The starting design is an 88-residue minibinder that lies with its third strand paired against a strand of its target, an ArsR family transcriptional regulator from Thermoprotei.

Target sequence: MSREQNTEKKLSLKVVYEDPDVVVLRAPNEDQLMEILKNLLKDKPMSVKELHSYLSGLASEDKIRRALTKLVNEGKVYVMNDGKYVIVGLE

Starting design: MSEKERKELIRRLFEEEKRRIGSPLLPNVKLIIEGPSTFLLAYDKNGREHYLIVKAKGSAPSLEAAIAMIRKMLRKGLETIDNILKNQ

Co-folded model of the target and the binder:
Amino acid sequence: MSREQNTEKKLSLKVVYEDPDVVVLRAPNEDQLMEILKNLLKDKPMSVKELHSYLSGLASEDKIRRALTKLVNEGKVYVMNDGKYVIVGLE
Amino acid sequence: MSEKERKELIRRLFEEEKRRIGSPLLPNVKLIIEGPSTFLLAYDKNGREHYLIVKAKGSAPSLEAAIAMIRKMLRKGLETIDNILKNQ
């Protein structure tokens, strides 16, 4: 099972409205997104585009960038010259 | 219909649905089009930005049905936000 499928299965988003045609769910908040991003980055360095491929339909690229900026400011992640983000302290 | 034309139509429908609901709580709600059947709606609550995911459960058999589905998605998303903001 791929990492993408594992992430989707582990997410338990709150359904706020549902009928036969439409479902409305709460998206991850910024703190939740920061934790999700750290967990994804434990596997390998990833760019925003790569992270968004795991989170398509759950978080916009802009939201991902803001969360990554916070993680960098907190010293938990850094960005390489090629644009990939790396979790601090992993070998 | 091109992807650009589709997005422009969806944004026009979004502003229409805000006007139809008429709630003073909705003018600053933002639309993010994430895919052919998925929208994100952003709203502010207590100084924090929150998001709802709105998804269609099926496909539309015609352009007319697709537009009706988009209107329903937008309406249900906005009504949900209105209810959240009224009940805090």
């Amino acid at each position: 099972m791929s990492r993408e499928q594992n992430t989707e299965k582990k997410l338990s988003l709150k359904v706020v409205y549902e009928d036969p045609d439409v479902v409305v769910l709460r998206a991850p908040n910024e703190d939740q997104l920061m934790e999700i991003l750290k967990n994804l980055l434990k596997d390998k360095p990833m760019s925003v585009k790569e992270l968004h491929s795991y989170l398509s339909g759950l978080a916009s690229e802009d939201k991902i960038r803001r969360a990554l900026t916070k993680l960098v400011n907190e010293g938990k992640v850094y960005v390489m010259n090629d644009g990939k983000y790396v979790i601090v302290g992993l070998e | 219909m091109s992807e650009k034309e589709r997005k422009e139509l969806i944004r026009r429908l979004f502003e229409e649905e805000k006007r139809r609901i008429g709630s003073p709580l909705l003018p600053n709600v933002k639309l993010i089009i994430e895919g052919p059947s998925t929208f994100l709606l952003a709203y502010d609550k207590n100084g924090r930005e929150h998001y709802l995911i709105v998804k269609a459960k099926g496909s539309a058999p015609s352009l007319e049905a697709a537009i009706a589905m988009i209107r329903k998605m937008l309406r249900k998303g906005l009504e949900t936000i209105d209810n959240i903001l009224k009940n805090q």

Binder Y51, I53 and K55 form backbone hydrogen bonds with target A27, L25 and V23. At one end of this pairing, binder K57 and K72 meet the acidic target residues E18, D19 and D21. At the other, binder E49 forms a salt bridge with target R66. The binder's first two strands reach the target loop around G57, while its second helix covers target V16, Y17, V22 and V24. Every structure and effect on binding here is computed, not measured. Each variant is compared with the reference, the best design so far.

What does K55->H do in strand 3, where the lysine pairs with the backbone of target V23?

Result: The mutation is predicted to be neutral, so the starting design remains the reference. Histidine keeps the backbone bond, which needs no particular side chain, and adds a hydrogen bond to target E8, while contacts with target G57 and R26 lapse elsewhere.

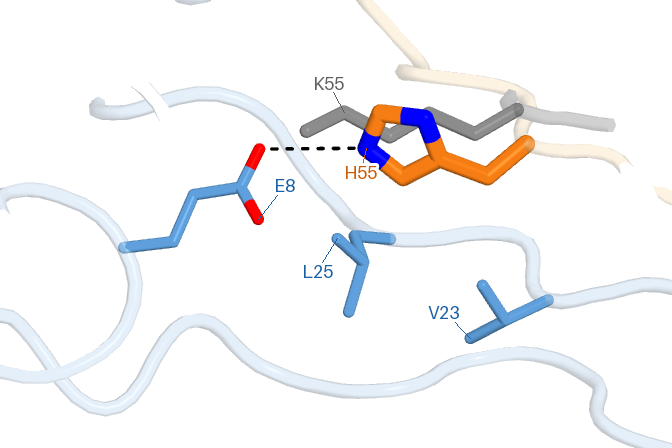
K55->H with target E8, V23 and L25, showing the old side chain in gray, the new one in orange and target residues in blue. Here and below, any dashes link polar atoms that lie close in one sampled model; the text follows the consensus of the predictions, so the two can differ.

How does Y51->W/M69->Q/G77->A fare? The tyrosine rests against target K63. In helix 2, the methionine touches target D21 and the glycine grazes target V24.

Result: Predicted binding is essentially unchanged, and the reference stays. Tryptophan preserves the tyrosine's contacts, glutamine bonds to the backbone of target D21, and alanine remains peripheral.

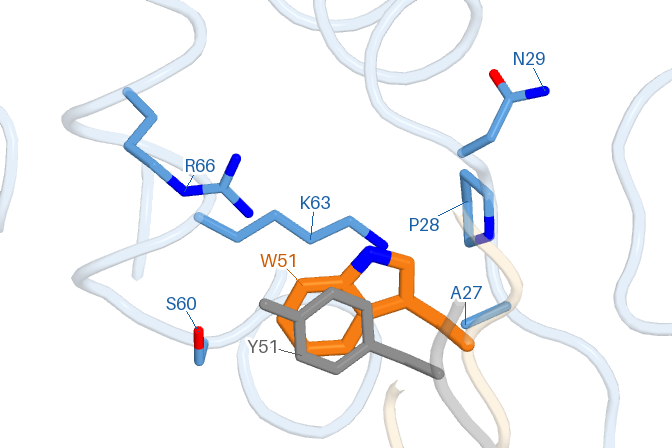
Y51->W near target A27, K63 and R66.

What follows from E34->V/L52->V/I53->L? The strand 1 glutamate hydrogen-bonds to target H52 and G57. In strand 3, the leucine lies on target V24 and R26, and the isoleucine on target L25, A27 and L58.

Result: The modelled interface deteriorates and the binder shifts. Its V34 makes no lasting contact, its V52 loses target R26, and its L53 keeps only target L25. Lost hydrogen bonds and thinner packing could both contribute.

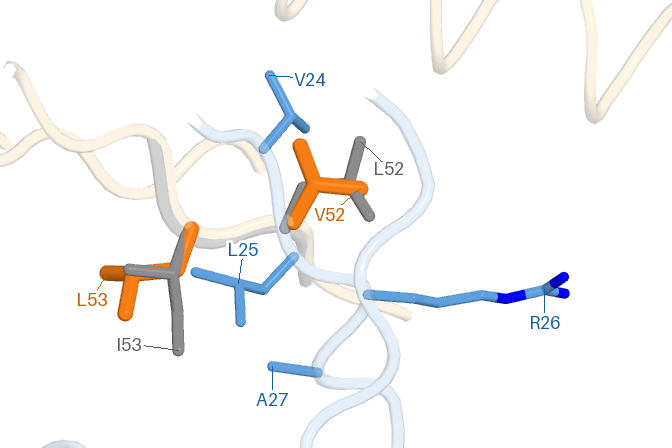
I53->L and L52->V with target V24 through A27, the old binder overlaid on the new pose.

What about I32->V/Y43->F/K57->E? The isoleucine has no stable target contact, and the strand 2 tyrosine bonds to target R26. The loop lysine lies along target E18 through D21, forming a salt bridge with that glutamate.

Result: This variant scores below the reference and sits differently. Phenylalanine touches target V24, and the new glutamate finds no steady partner. Repulsion from the acidic patch is plausible, though the charge reversal is not tested alone.

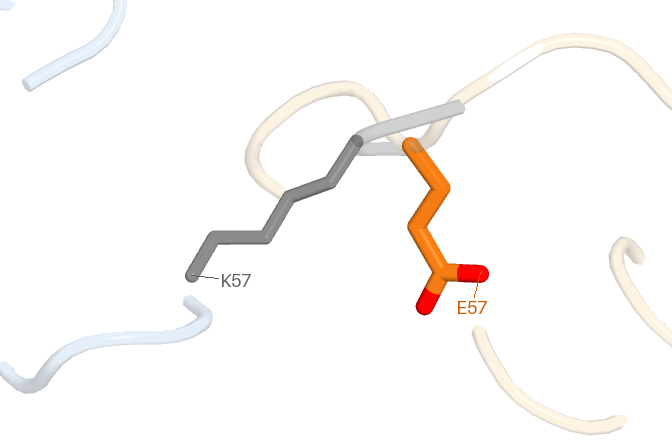
K57->E, with the old binder overlaid on the new pose and no target residue near enough to draw.

Does M69->Y matter, given that this helix 2 methionine leans on target D21?

Result: It scores about level with the reference and is not kept. Tyrosine retains the contact and bonds to the backbone of target D21. Since glutamine is also tolerated, the position seems permissive.

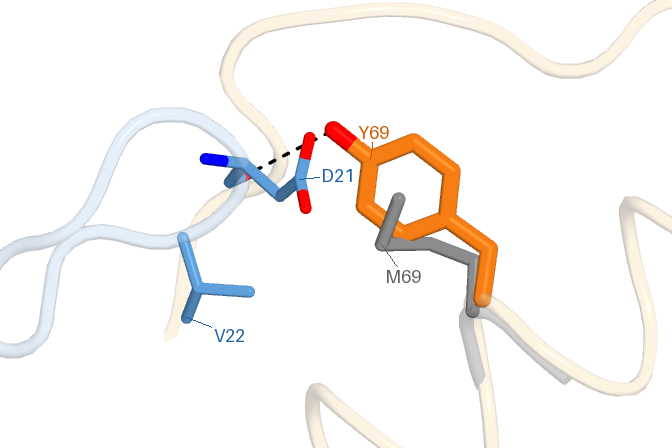
M69->Y beside target D21 and V22.

How does the interface respond to L40->I/I53->K/A56->Q? The strand 2 leucine touches target A59, the isoleucine sits among target L25, A27 and L58, and the alanine just reaches target D21.

Result: Predicted binding is reduced. Lysine forms salt bridges with target E4 and E8 but loses target A27, binder I40 no longer rests on target A59, and glutamine stays marginal. The salt bridges may not repay the cost of placing a charge in a nonpolar site.

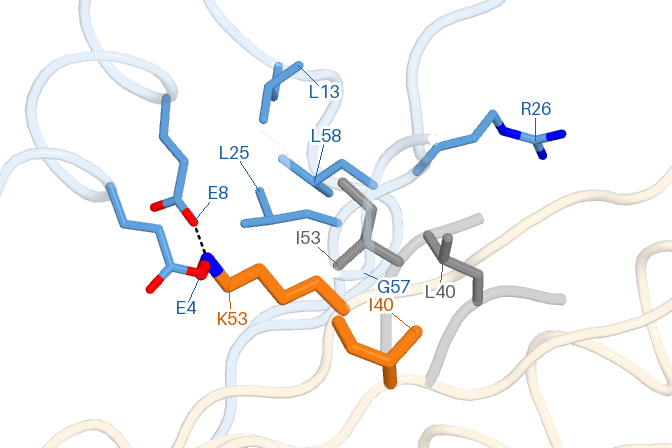
I53->K and L40->I with target E4, E8, L25, G57 and L58.

What happens with S37->I/T38->L/F39->Y in strand 2? Of the three original residues, only the threonine consistently touches the target, at its G57.

Result: The modelled interface improves, and all three mutations enter the new reference. Isoleucine takes over the contact with target G57, leucine has no steady partner, and tyrosine lies against target A59 and S60. Binder E34 moves from target G57 to S60 and E61, and binder E49 gains a salt bridge with target K63. Fuller coverage of the target loop may explain the gain, but no single mutation can be credited.

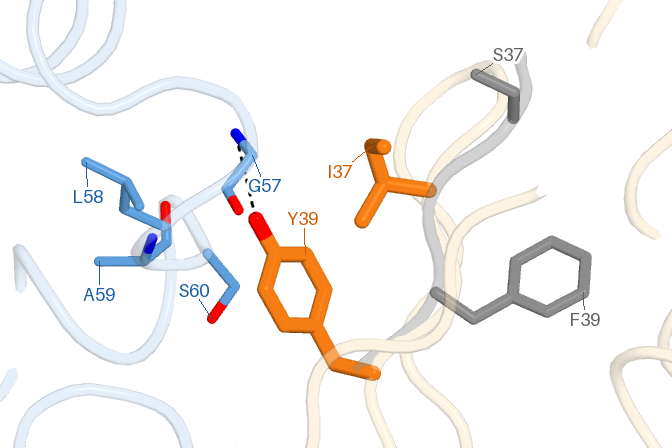
F39->Y and S37->I with target G57 through S60, the old binder overlaid on the new pose.

What is the effect of E34->Q? The glutamate now touches target S60 and hydrogen-bonds to target H52 and the backbone of target E61.

Result: The mutation is predicted to be deleterious. Glutamine keeps target H52 and S60 but loses the backbone bond, and binder K55 lets go of target G57. A carboxylate, with two oxygens accepting hydrogen bonds, probably suits this spot better than an amide.

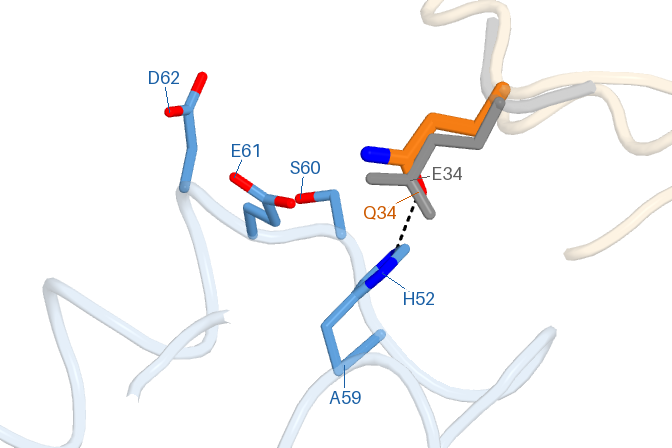
E34->Q among target H52, S60 and E61.

Where does H50->Q/Y51->H/K72->H rank? The histidine bonds to target R26, the tyrosine contacts target A27, S60 and K63, and the helix 2 lysine forms salt bridges with target D19 and D21.

Result: It scores below the reference. Glutamine retains target R26, but binder H51 loses the bond to target S60, and binder H72 trades the salt bridges for a hydrogen bond to target D19. Mostly uncharged, histidine is probably a poor substitute for lysine there.

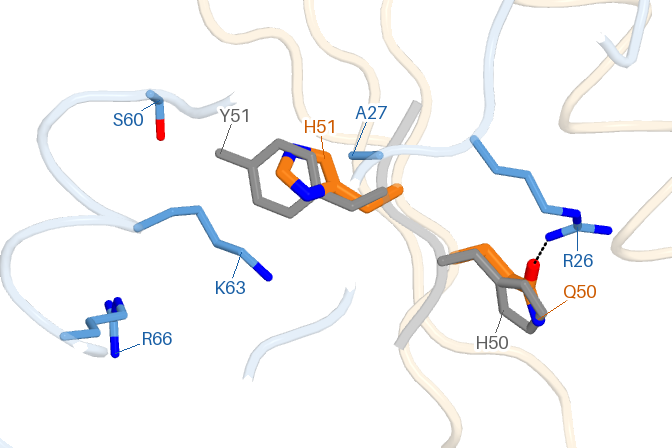
Y51->H and H50->Q with target R26, A27, S60 and K63.

What does M73->Y/K76->L/T80->M do to helix 2? The methionine brushes target V22, the lysine lies on target Y17, and the threonine meets target V16 and V24.

Result: Predicted binding is greatly reduced. Tyrosine settles on target V22 and leucine keeps target Y17, while binder M80 exchanges target V24 for Y17. Binder K72 no longer nestles against target D21 and V22, suggesting that added bulk disturbs the fit of the helix.

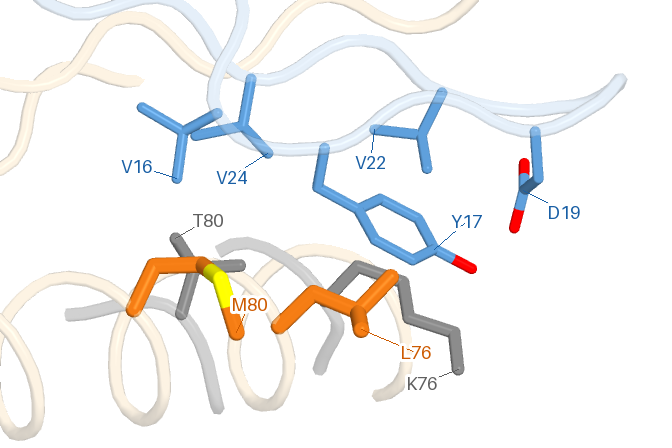
T80->M and K76->L facing target V16, Y17 and V24.

How does I37->L/I53->H/I84->S compare? The first isoleucine touches target G57, the second contacts target L25, A27 and L58, and the third skims target V16 and R26.

Result: The modelled interface deteriorates sharply. Histidine keeps the strand pairing and bonds to target G57 but gives up the isoleucine's nonpolar contacts. Leucine hardly reaches the target, and serine has no steady contact. Lost hydrophobic packing is a likely cause.

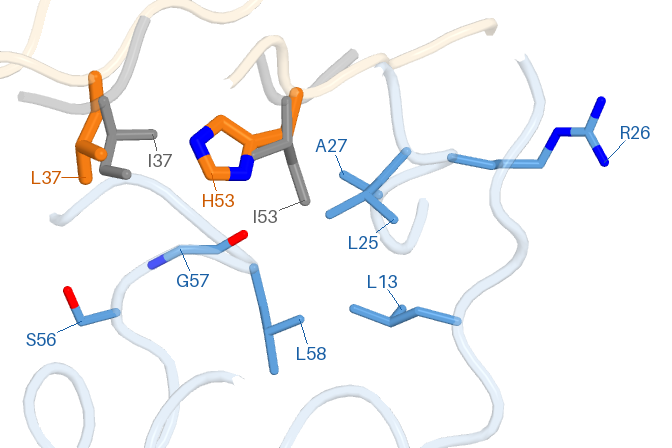
I53->H and I37->L with target L25, A27, G57 and L58.

What if the charge is reversed by E49->K? This strand 3 glutamate pairs with target K63 and R66, though it also lies near the acidic target E30.

Result: The variant scores below the reference. The salt bridges vanish and lysine sits close to target K63, which probably repels it. Binder E34 also loses its contacts with target H52, S60 and E61.

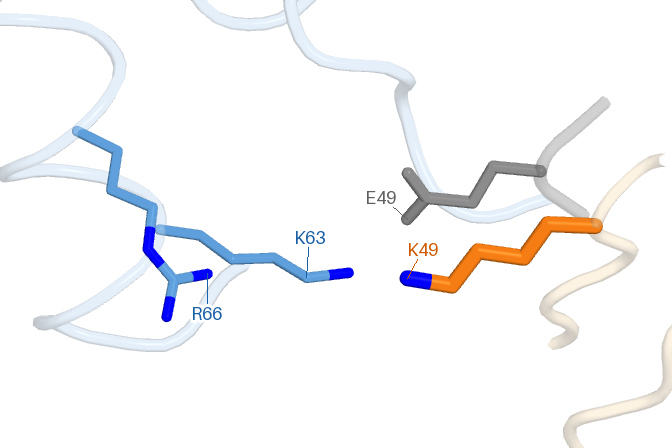
E49->K beside target K63 and R66.

What comes of I32->V/I53->M/K57->Y? The first isoleucine grazes target S60, the second occupies the nonpolar site by target L25, and the lysine engages target E18 through D21.

Result: Together they are predicted to be deleterious. Valine stays peripheral, and methionine keeps the old contacts while adding target G57. Tyrosine hydrogen-bonds to target E18 but lacks the salt bridge and the bond to target D19, so the missing charge may be responsible.

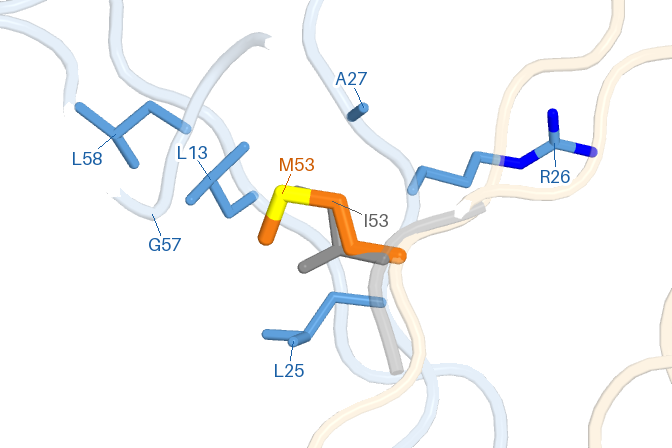
I53->M with target L25, A27, G57 and L58.

How does K57->Y/K72->Y/M73->Y turn out? The lysines supply salt bridges to target E18, D19 and D21, and the methionine lightly touches target V22.

Result: This variant scores far below the reference. It cannot be placed reliably on the target, so its contacts are unknown. Removing both positive charges from the acidic patch is a plausible cause.

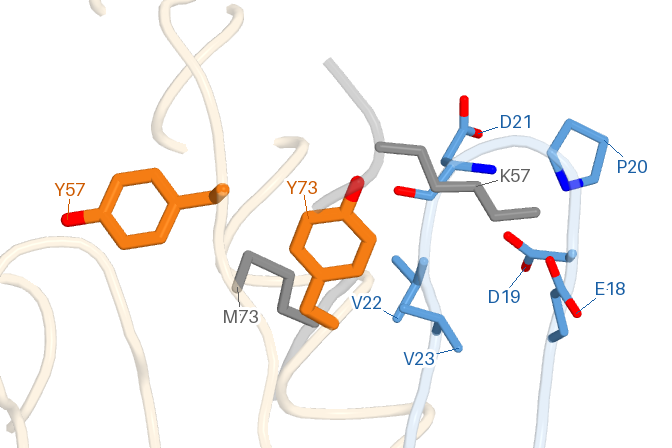
K57->Y and M73->Y with target E18 through V23, the variant overlaid on the reference pose.

What does Y51->E change, where the tyrosine lies against target A27 and K63 and bonds to target S60?

Result: Predicted binding is greatly improved, and this variant becomes the reference. Glutamate gives up target S60 but keeps the backbone pairing and the packing, and adds a salt bridge with target K63. Complementing that lysine's charge appears to be worth more than an aromatic ring.

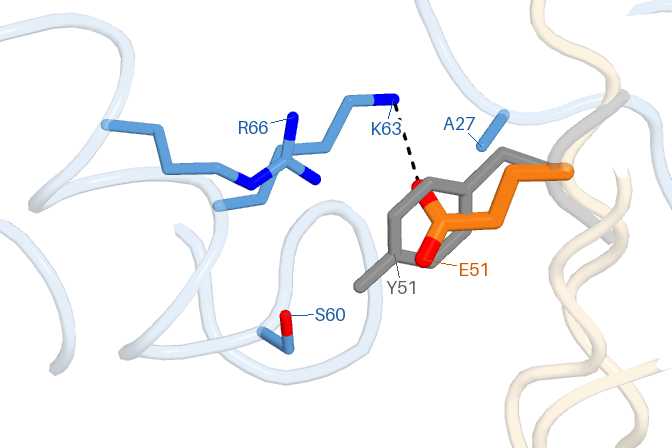
Y51->E with target A27, S60, K63 and R66.

What about E49->W/A56->R/T80->I? The glutamate pairs with target R66, the alanine skirts target D21, and the threonine rests on target V16 and V24.

Result: The modelled interface deteriorates markedly. Tryptophan lies against target E30 and K63 but forfeits the salt bridge, arginine forms none with target D21, and isoleucine adds target Y17. The lost charge pair may matter, as with E49->K, although this variant does not isolate it.

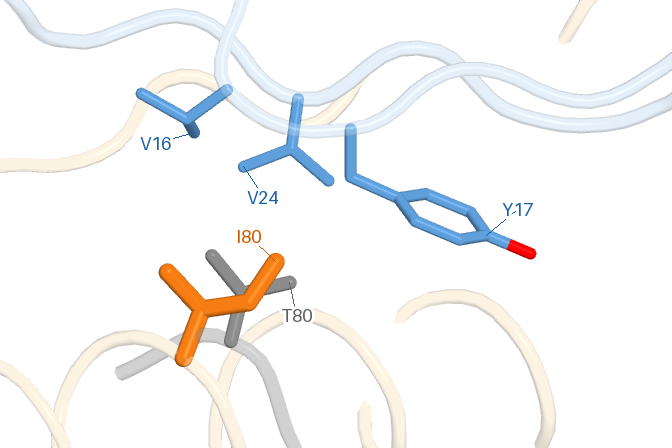
T80->I against target V16, Y17 and V24.

How does Y39->F/H50->Q/K55->M perform? In this reference, the tyrosine bonds to the backbone of target G57 and A59, the histidine to target R26, and the lysine side chain to target E8 and G57.

Result: Predicted binding is reduced. Glutamine keeps its bond, but phenylalanine, lacking the hydroxyl, merely rests on target A59 and S60. Methionine pairs with and touches target V23, losing the salt bridge to target E8 and the bond to target G57. These polar losses probably account for the decline.

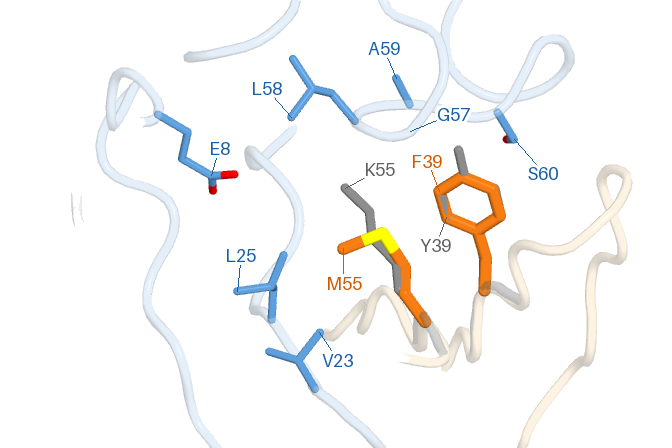
K55->M and Y39->F with target E8, V23, G57 and A59.

What is the outcome of E51->D/I53->Y/K72->R? The glutamate pairs with target K63, the isoleucine contacts target L25, A27, G57 and L58, and the lysine bridges target D19 and D21.

Result: The combination is predicted to be strongly deleterious, although the salt bridges survive. The shorter aspartate loses its packing against target K63, as does arginine against target D21. Tyrosine leaves target A27 and L58 and bonds to target G57, whose bonds to binder Y39 and K55 disappear. Shape seems to matter as well as charge.

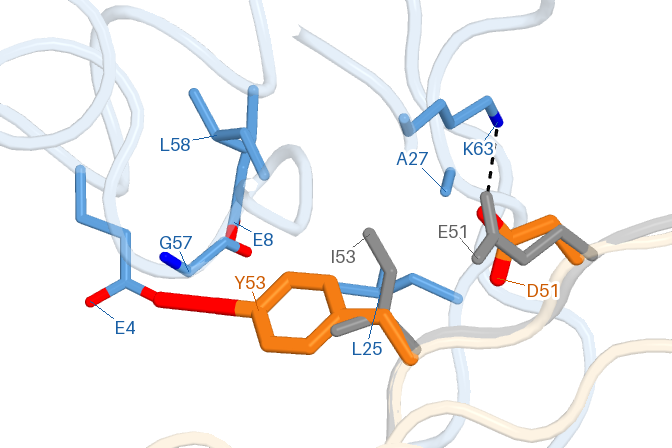
I53->Y and E51->D with target L25, A27, G57, L58 and K63.

Does A56->K make a difference, where the strand 3 alanine only brushes target D21?

Result: The mutation is predicted to be neutral and is not kept. Lysine likewise scarcely reaches target D21 and forms no salt bridge, so being near an acid is apparently not enough.

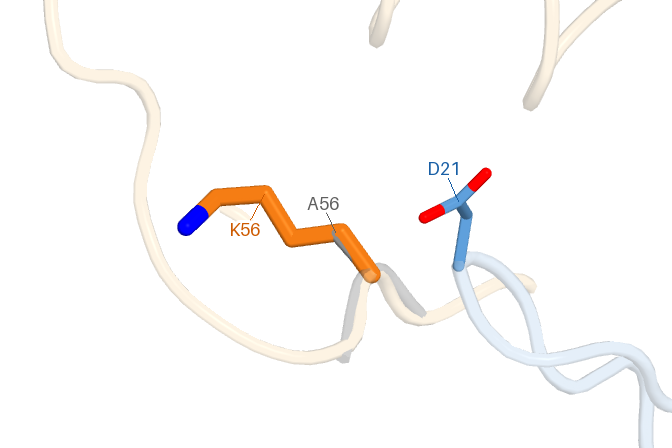
A56->K near target D21.

The best design overall carries S37->I/T38->L/F39->Y/Y51->E. It scores far above the starting design, and its interface is predicted with confidence.

Best design: MSEKERKELIRRLFEEEKRRIGSPLLPNVKLIIEGPILYLLAYDKNGREHELIVKAKGSAPSLEAAIAMIRKMLRKGLETIDNILKNQ

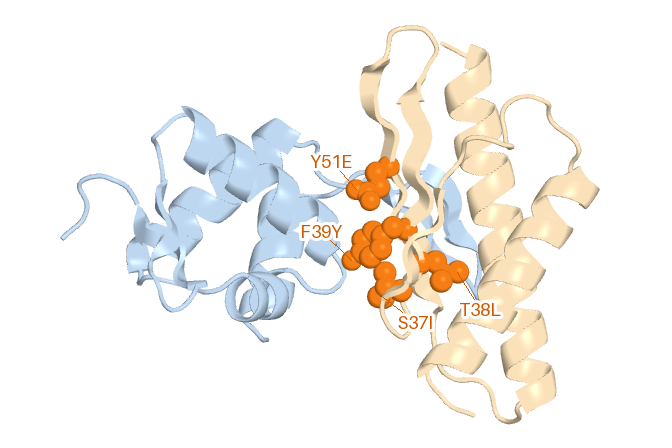
The whole complex, with the target in pale blue, the binder in pale orange and side chains that differ from the start as orange spheres.

For this target, the predictions favor a binder strand paired with target V23, L25 and A27, with isoleucine at binder position 53 filling the nonpolar site and binder L52 and V54 covering target V24. They favor complementary charges at both ends: glutamates at binder positions 49 and 51 for target R66 and K63, and lysines at binder positions 57 and 72 for target E18, D19 and D21. Around the target's G57 loop, they favor binder I37 for packing and binder E34, Y39 and K55 for hydrogen bonds. Binder positions 56 and 69 appear tolerant.

The predictions argue against removing the negative charge at binder position 34 or 49. Less certainly, because these mutations come in combinations, they also disfavor replacing the lysines at the acidic patch, putting charged or aromatic side chains at binder position 53, and adding bulk at binder positions 73 and 80.